How does a binder grip a surface where greasy side chains sit among polar amides and bare glycine backbone? That is the problem at this site on the phytocyanin domain of early nodulin-like protein 16 from Arabidopsis thaliana.

The target sequence: KRWTVGDNKFWNPNINYTIWAQDKHFYLDDWLYFVYERNQYNVIEVNETNYISCNPNNPIANWSRGAGRDLVHLNVTRHYYLISGNGGGCYGGMKLAVLVEK

The starting binder, a nanobody: DVQLVESGGGLVQPGGSLRLSCAASGFTLNSYHMGWFRQAPGKEREFIGAIILGSDNTYYADSEQGRFTISRDNSKNTLYLQMNSLRPEDTAVYYCAKIASPLGAIGFPENYDYWGQGTLVTVSS

Predicted structure:
Amino acid sequence: KRWTVGDNKFWNPNINYTIWAQDKHFYLDDWLYFVYERNQYNVIEVNETNYISCNPNNPIANWSRGAGRDLVHLNVTRHYYLISGNGGGCYGGMKLAVLVEK
Amino acid sequence: DVQLVESGGGLVQPGGSLRLSCAASGFTLNSYHMGWFRQAPGKEREFIGAIILGSDNTYYADSEQGRFTISRDNSKNTLYLQMNSLRPEDTAVYYCAKIASPLGAIGFPENYDYWGQGTLVTVSS
């Protein structure tokens, strides 16, 4: 299944992605689809500590490809922690934690 | 039991300053993101800013630039909001709140599970 993160609000500040995610179940080989204005934000995967602190340094992966339409493959049964690494974006709400189920 | 108690509100003249306190009990304040919110009459609850767990890092709403400062005293388990250059539009009930999960984004009231009862700040001549 492909999930458009934030639905018709997409990947933007001032959206509560905790609420967006809370009624959903994410399964192995699902995809997260991030849509945003090119070059304004990004999609990086970080560890839990850096997700909590909104620290974009030493990311697990940079899923951004430059077009503002990024796909994250949920190919492992674990937590994925995704933020916009631009200053203010993550604290402004551009963070998403999902647990992938088998 | 988790409890938050705000104090320090009152009447202040425009241009004045006020420091609000939020005394926490039942949990270690430094272990959670802590937020300040306010609600003016007839308006929705508004995010002012927050202090990040385990650190001195603070984040403020885009609309709040340079007048308010959040701090924490871990030895007293107390959160503070220093408000300077107060204006009549700052008149509101001010609340402190504890994040429900460290994973929750800090700017959304729905992500906080415990709230103080509020302290009224009135800015008037």
């Amino acid at each position: 299944k492909r999930w458009t993160v934030g639905d018709n609000k997409f990947w933007n500040p001032n959206i509560n992605y905790t609420i967006w995610a809370q009624d959903k179940h994410f399964y192995l080989d699902d995809w997260l689809y991030f849509v945003y204005e090119r070059n304004q934000y990004n999609v990086i995967e970080v560890n839990e500590t850096n997700y909590i602190s909104c620290n974009p340094n030493n990311p697990i992966a940079n899923w951004s490809r430059g077009a503002g339409r990024d796909l994250v493959h949920l190919n492992v049964t674990r937590h994925y922690y995704l933020i916009s690494g631009n200053g203010g974006g993550c604290y402004g709400g551009m963070k998403l934690a999902v647990l992938v189920e088998k | 039991d988790v409890q938050l108690v705000e104090s320090g509100g009152g009447l202040v003249q425009p241009g004045g300053s006020l420091r609000l306190s939020c005394a926490a009990s039942g949990f270690t304040l430094n272990s959670y993101h802590m937020g300040w919110f306010r609600q003016a009459p007839g308006k929705e609850r508004e995010f002012i800013g927050a202090i990040i767990l385990g650190s001195d890092n603070t984040y403020y709403a885009d609309s709040e630039q340079g007048r308010f400062t959040i701090s924490r005293d871990n030895s007293k388990n107390t959160l503070y909001l220093q408000m300077n250059s107060l204006r009549p539009e700052d008149t509101a009930v001010y609340y402190c709140a504890k994040i429900a999960s460290p994973l929750g984004a800090i700017g959304f009231p729905e992500n906080y599970d415990y709230w103080g009862q509020g302290t009224l700040v009135t800015v008037s001549s």

Every structure and outcome here comes from computation, with nothing measured. Numbering is sequential along each chain and follows no antibody scheme. Each candidate is built on, and compared with, the best design so far, called the baseline.

## Candidate 1: Removing a hydroxyl

Once p.Tyr59Phe is made in CDR2, the predicted interaction weakens. The ring still lies against the target's helical Tyr91, but binder Ile52 loses that tyrosine, while binder Leu53 and Pro102 lose target Ile52. The hydroxyl may help position the binder, and Tyr59 stays.

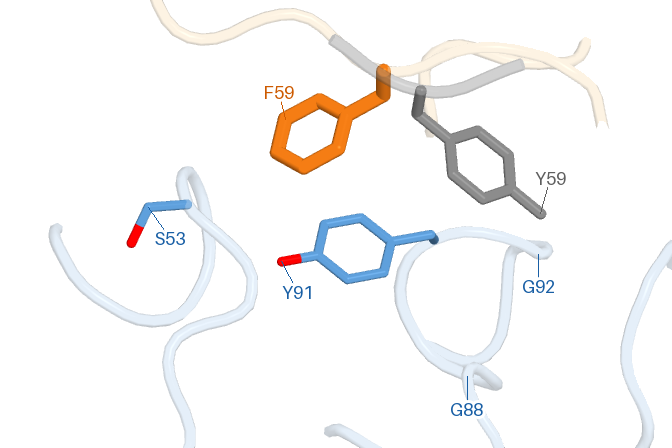
The p.Tyr59Phe site, with the old side chain gray, the new one orange, and target Ser53, Gly88, Tyr91 and Gly92 blue. Only one of the repeated predictions is pictured each time, with dashes for its possible hydrogen bonds; a bond that most other predictions lack is treated as absent in the text.

## Candidate 2: A charge, an isomer and a glycine

The expected effect of p.Leu53Arg, p.Ile99Leu and p.Ala105Gly on affinity is severely detrimental. Binder Leu53 rests on target Ile52, and binder Ala105 on target Lys95, whereas their replacements only graze these partners. Position 99 has no stable contact either way. Binder Pro102 and Leu103 also leave target Ile52, suggesting an unsettled hydrophobic patch despite new contacts elsewhere. The set is dropped.

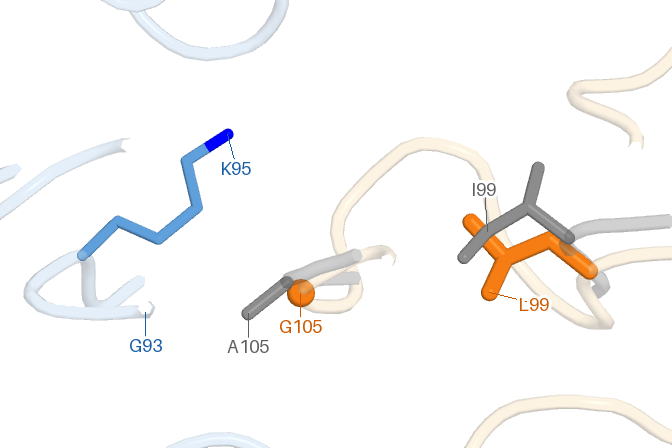
Mutations p.Ala105Gly and p.Ile99Leu, with target Gly93 and Lys95.

## Candidate 3: Replacing aromatic rings

Together, p.Tyr59Ile and p.Phe108Ser seem to hurt modelled binding badly. In the baseline, these rings cover target Tyr91 and a patch comprising Asn14, Ile15, Asn16 and Gly93, respectively. The mutant cannot be placed reliably, so its contacts are unknown and neither mutation can be singled out. Both rings stay.

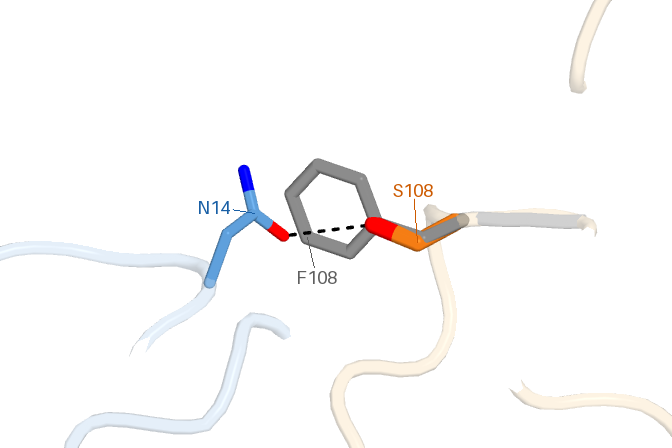
The p.Phe108Ser site near target Asn14, with the old binder overlaid on the new pose.

## Candidate 4: Branched side chains in CDR3

Carrying p.Ile99Leu and p.Gly107Val, the nanobody is predicted to bind better than the baseline. Position 99 still makes no lasting contact, but Val107 settles against target Gly92, where glycine had no steady partner. Covering exposed helix backbone plausibly helps, though valine is not tested alone. Both mutations enter the baseline.

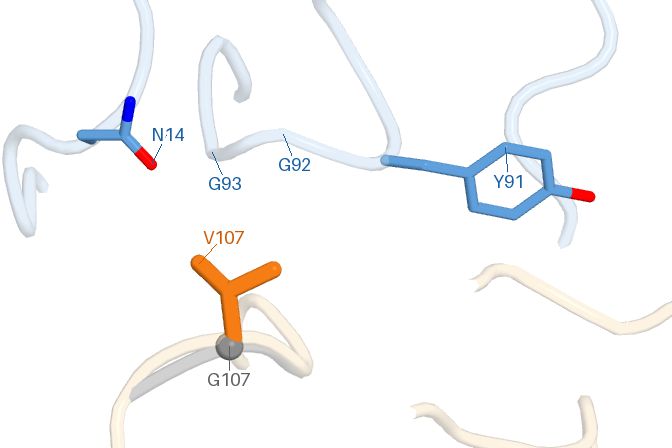
Mutation p.Gly107Val beside target Asn14, Tyr91, Gly92 and Gly93.

## Candidate 5: Removing a carboxylate

The p.Asp113Gly variant is modelled as a slightly improved binder and is carried forward. Neither residue at this CDR3 position touches the target consistently, so contacts do not explain the gain.

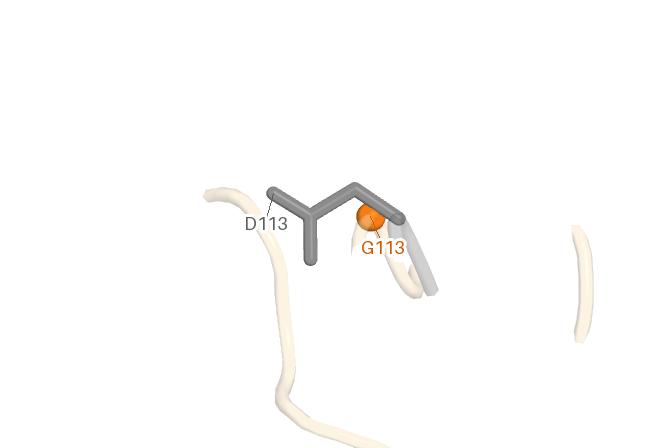
The p.Asp113Gly site, with no target residue close enough to draw.

## Candidate 6: One hydroxyl off, another on

With p.Tyr59Phe and p.Ala105Ser, predicted affinity falls. Phe59 retains target Tyr91 and adds Gly92, and Ser105 meets target Lys95 as alanine does, but binder Phe108 loses target Gly93. The result echoes the earlier loss of the Tyr59 hydroxyl, although serine may contribute. Neither is kept.

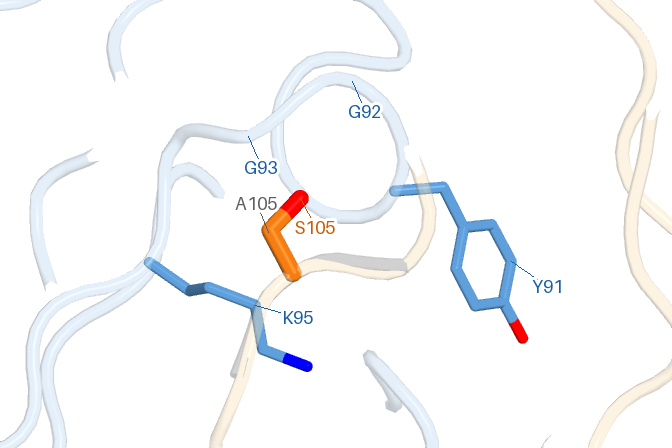
Mutation p.Ala105Ser, with target Tyr91, Gly92, Gly93 and Lys95.

## Candidate 7: Histidine out, histidine in

Once p.His33Ile and p.Asn111His are made, the computed interaction is greatly undermined. In CDR1, His33 leans on target Ile52 and hydrogen-bonds to its backbone. An isoleucine side chain cannot make that bond, and hardly reaches the residue. His111 preserves asparagine's hydrogen bond to target Asn16, which points suspicion at position 33 without proving it. The baseline stands.

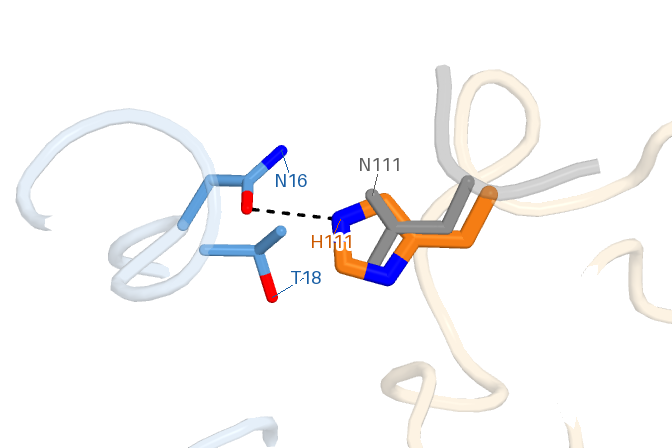
Mutation p.Asn111His near target Asn16 and Thr18.

## Candidate 8: Arginine in CDR2

No real effect on affinity is expected from p.Leu53Arg alone. Arginine sits against target Ile52 as leucine does, perhaps using its hydrocarbon stem. Candidate 2's decline therefore probably involves its other mutations or its different background. Leu53 stays.

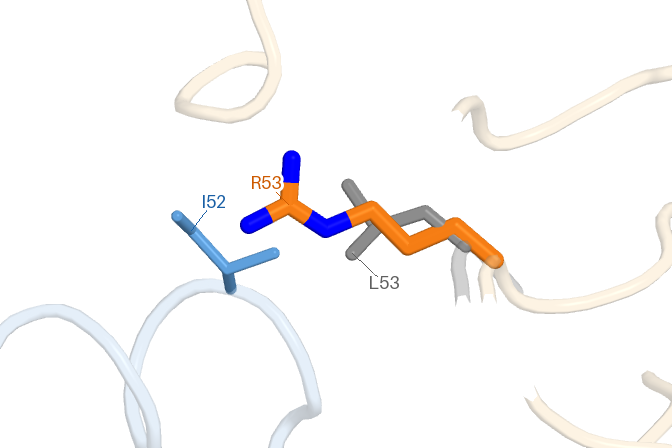
Mutation p.Leu53Arg beside target Ile52.

## Candidate 9: Redistributing glycines

The combination of p.Gly54Asn, p.Gly104Leu and p.Ala105Gly seems to help predicted binding. Leu104 presses on helical target Thr18, which glycine only brushes, while Gly105 largely releases target Lys95. Position 54 remains without a steady partner.

Binder Glu110 gains a hydrogen bond to target Asn16 and contact with Ile19, and binder Tyr59 reaches target Gly92. These gains apparently outweigh binder Leu103 losing its backbone hydrogen bond to target Tyr51 and its contact with Tyr81. All three mutations join the baseline.

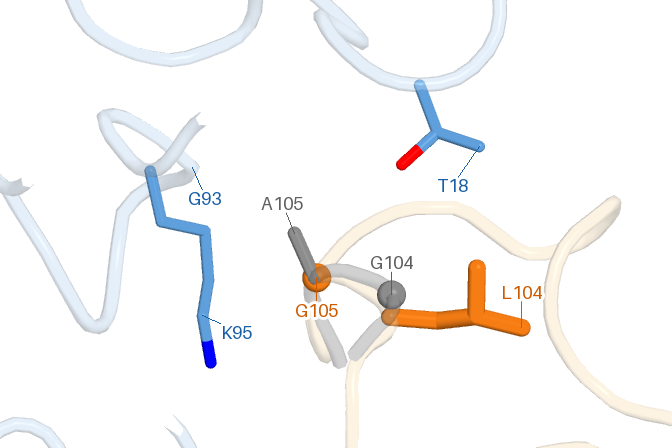
Mutations p.Gly104Leu and p.Ala105Gly, with target Thr18, Gly93 and Lys95.

## Candidate 10: Arginine with valines

With p.Leu53Arg, p.Leu99Val and p.Ile106Val, computed affinity worsens. Arg53 maintains contact with target Ile52 and position 99 still has no partner, but the shorter Val106 nearly loses target Tyr91. Since arginine was tolerated earlier, that missing carbon is a plausible cause, although an indirect effect from position 99 is possible. None is retained.

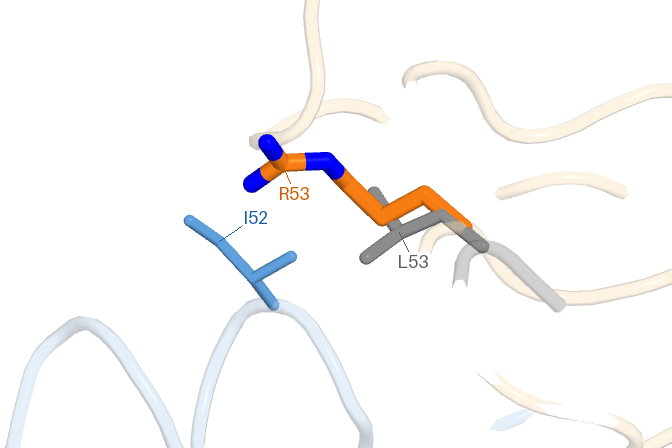
The p.Leu53Arg site in this combination, with target Ile52.

## Candidate 11: Proline in CDR2

Making p.Ile52Pro in the binder weakens the modelled interaction. Proline still meets target Tyr91, but binder His33 loses its hydrogen bond and binder Tyr59 leaves target Gly92. Proline's constrained backbone may displace these neighbours, and the mutation is discarded.

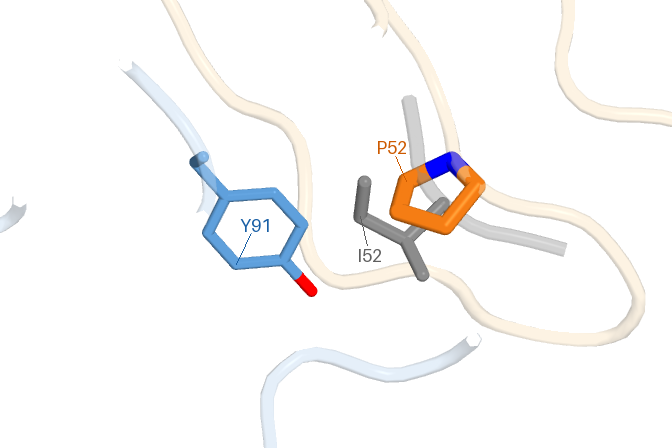
Binder mutation p.Ile52Pro beside target Tyr91.

## Candidate 12: Larger aromatics

The predicted effect of p.His33Trp, p.Leu104Trp and p.Ile106Phe on affinity is detrimental. Trp33 keeps the bond to target Ile52's backbone but shifts its packing to Tyr91. Trp104 and Phe106 retain target Thr18 and Tyr91, respectively. Binder Leu103 recovers its earlier contacts, yet binder Ile52, Leu53 and Tyr59 all give up contacts, suggesting that the bulk displaces CDR2. The baseline is unchanged.

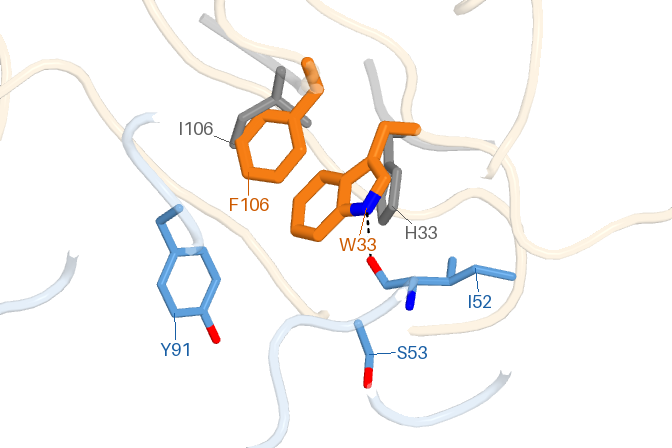
Mutations p.His33Trp and p.Ile106Phe, with target Ile52, Ser53 and Tyr91.

## Candidate 13: Serine in CDR3

Mutation p.Gly105Ser seems not to matter for predicted binding. Where glycine skims target Lys95, serine hydrogen-bonds to the backbone of target Gly93. Meanwhile, binder Phe108 and Glu110 lose target Gly93 and Ile19, respectively, possibly cancelling the benefit. Gly105 stays.

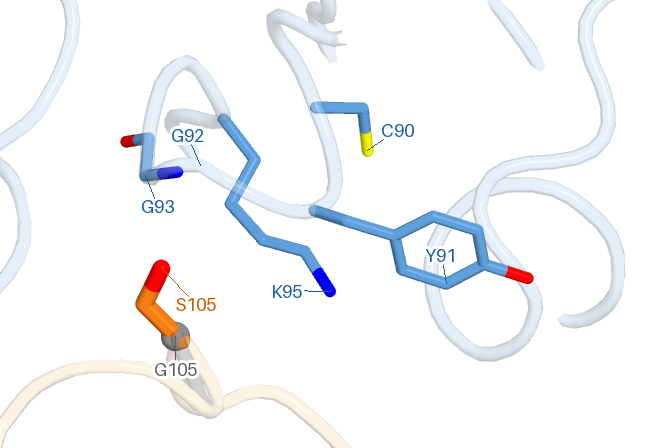
Mutation p.Gly105Ser, with target Cys90 through Gly93 and Lys95.

## Candidate 14: Tyrosine facing tyrosine

Carrying p.Ile106Tyr, the nanobody is expected to bind far worse than the baseline. Contact with target Tyr91 survives, but binder His33 loses its hydrogen bond, and binder Ile52 and Leu53 lose their packing partners. The larger ring may wedge these neighbours away. Isoleucine stays.

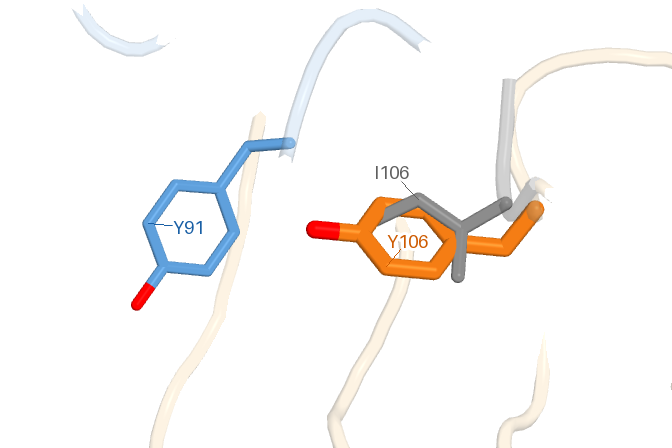
Mutation p.Ile106Tyr beside target Tyr91.

## Candidate 15: Proline in CDR3

The p.Leu103Pro variant is modelled as a severely compromised binder. Proline retains target Tyr51 and Ile52 and adds a backbone hydrogen bond to target Lys95, while binder Leu53 loses its contact. That exchange hardly explains so large a drop, which may reflect altered loop shape or shallower packing. Leucine stays.

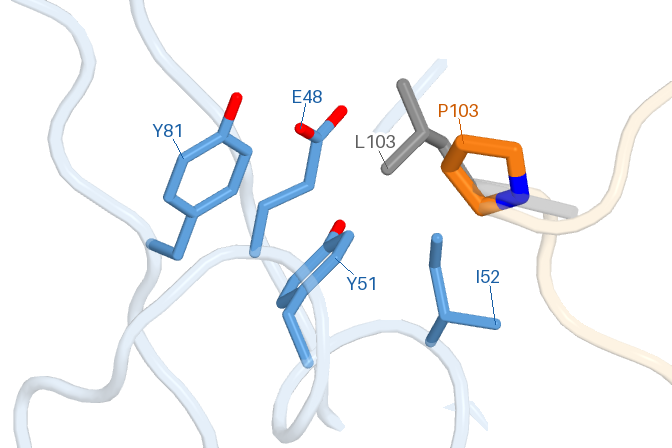
Mutation p.Leu103Pro among target Glu48, Tyr51, Ile52 and Tyr81.

## Candidate 16: A longer amide

With p.Asn111Gln, predicted affinity declines. Both amides hydrogen-bond to target Asn16, but binder Glu110 loses target Ile19. Accommodating the extra methylene may shift the loop, and the mutation is not kept.

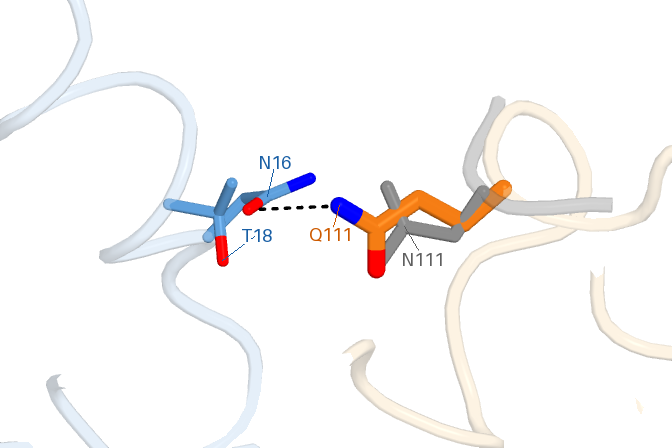
Mutation p.Asn111Gln near target Asn16 and Thr18.

## What this target wants

The overall best is candidate 9, predicted to bind far better than the start, with a confidently modelled interface. It carries p.Gly54Asn, p.Ile99Leu, p.Gly104Leu, p.Ala105Gly, p.Gly107Val and p.Asp113Gly.

Its sequence: DVQLVESGGGLVQPGGSLRLSCAASGFTLNSYHMGWFRQAPGKEREFIGAIILNSDNTYYADSEQGRFTISRDNSKNTLYLQMNSLRPEDTAVYYCAKLASPLLGIVFPENYGYWGQGTLVTVSS

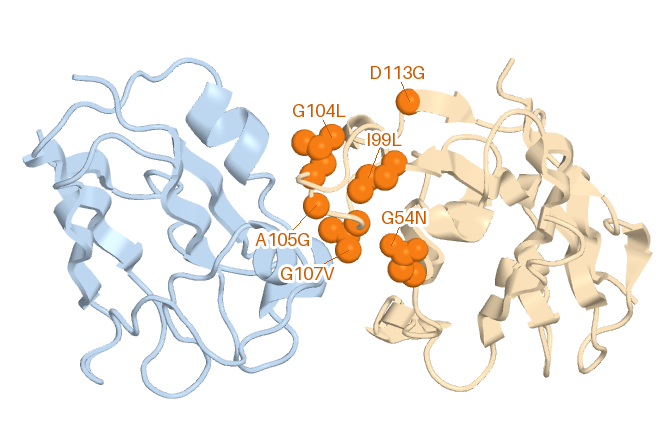
The final complex, with the target pale blue, the binder pale orange, and side chains that differ from the start as orange spheres.

The predictions favor medium-sized aliphatic side chains against the target's helices: binder Leu103 on Tyr51 and Ile52, and binder Ile52 and Ile106 on Tyr91. Binder Val107 on Gly92 and Leu104 on Thr18 fit that pattern, though each arrives with other mutations. Binder Tyr59 and Phe108 supply aromatic cover, while His33 hydrogen-bonds to the target backbone and Glu110 and Asn111 to target Asn16.

On the binder, position 53 can tolerate arginine, and position 105 glycine or serine. The models disfavor removing Tyr59's hydroxyl, placing proline at 52 or 103, putting tyrosine at 106, and lengthening Asn111. Each of these keeps its own target partner while a neighbour loses one, so the preferred side chain appears to be one that fits without disturbing the contacts around it.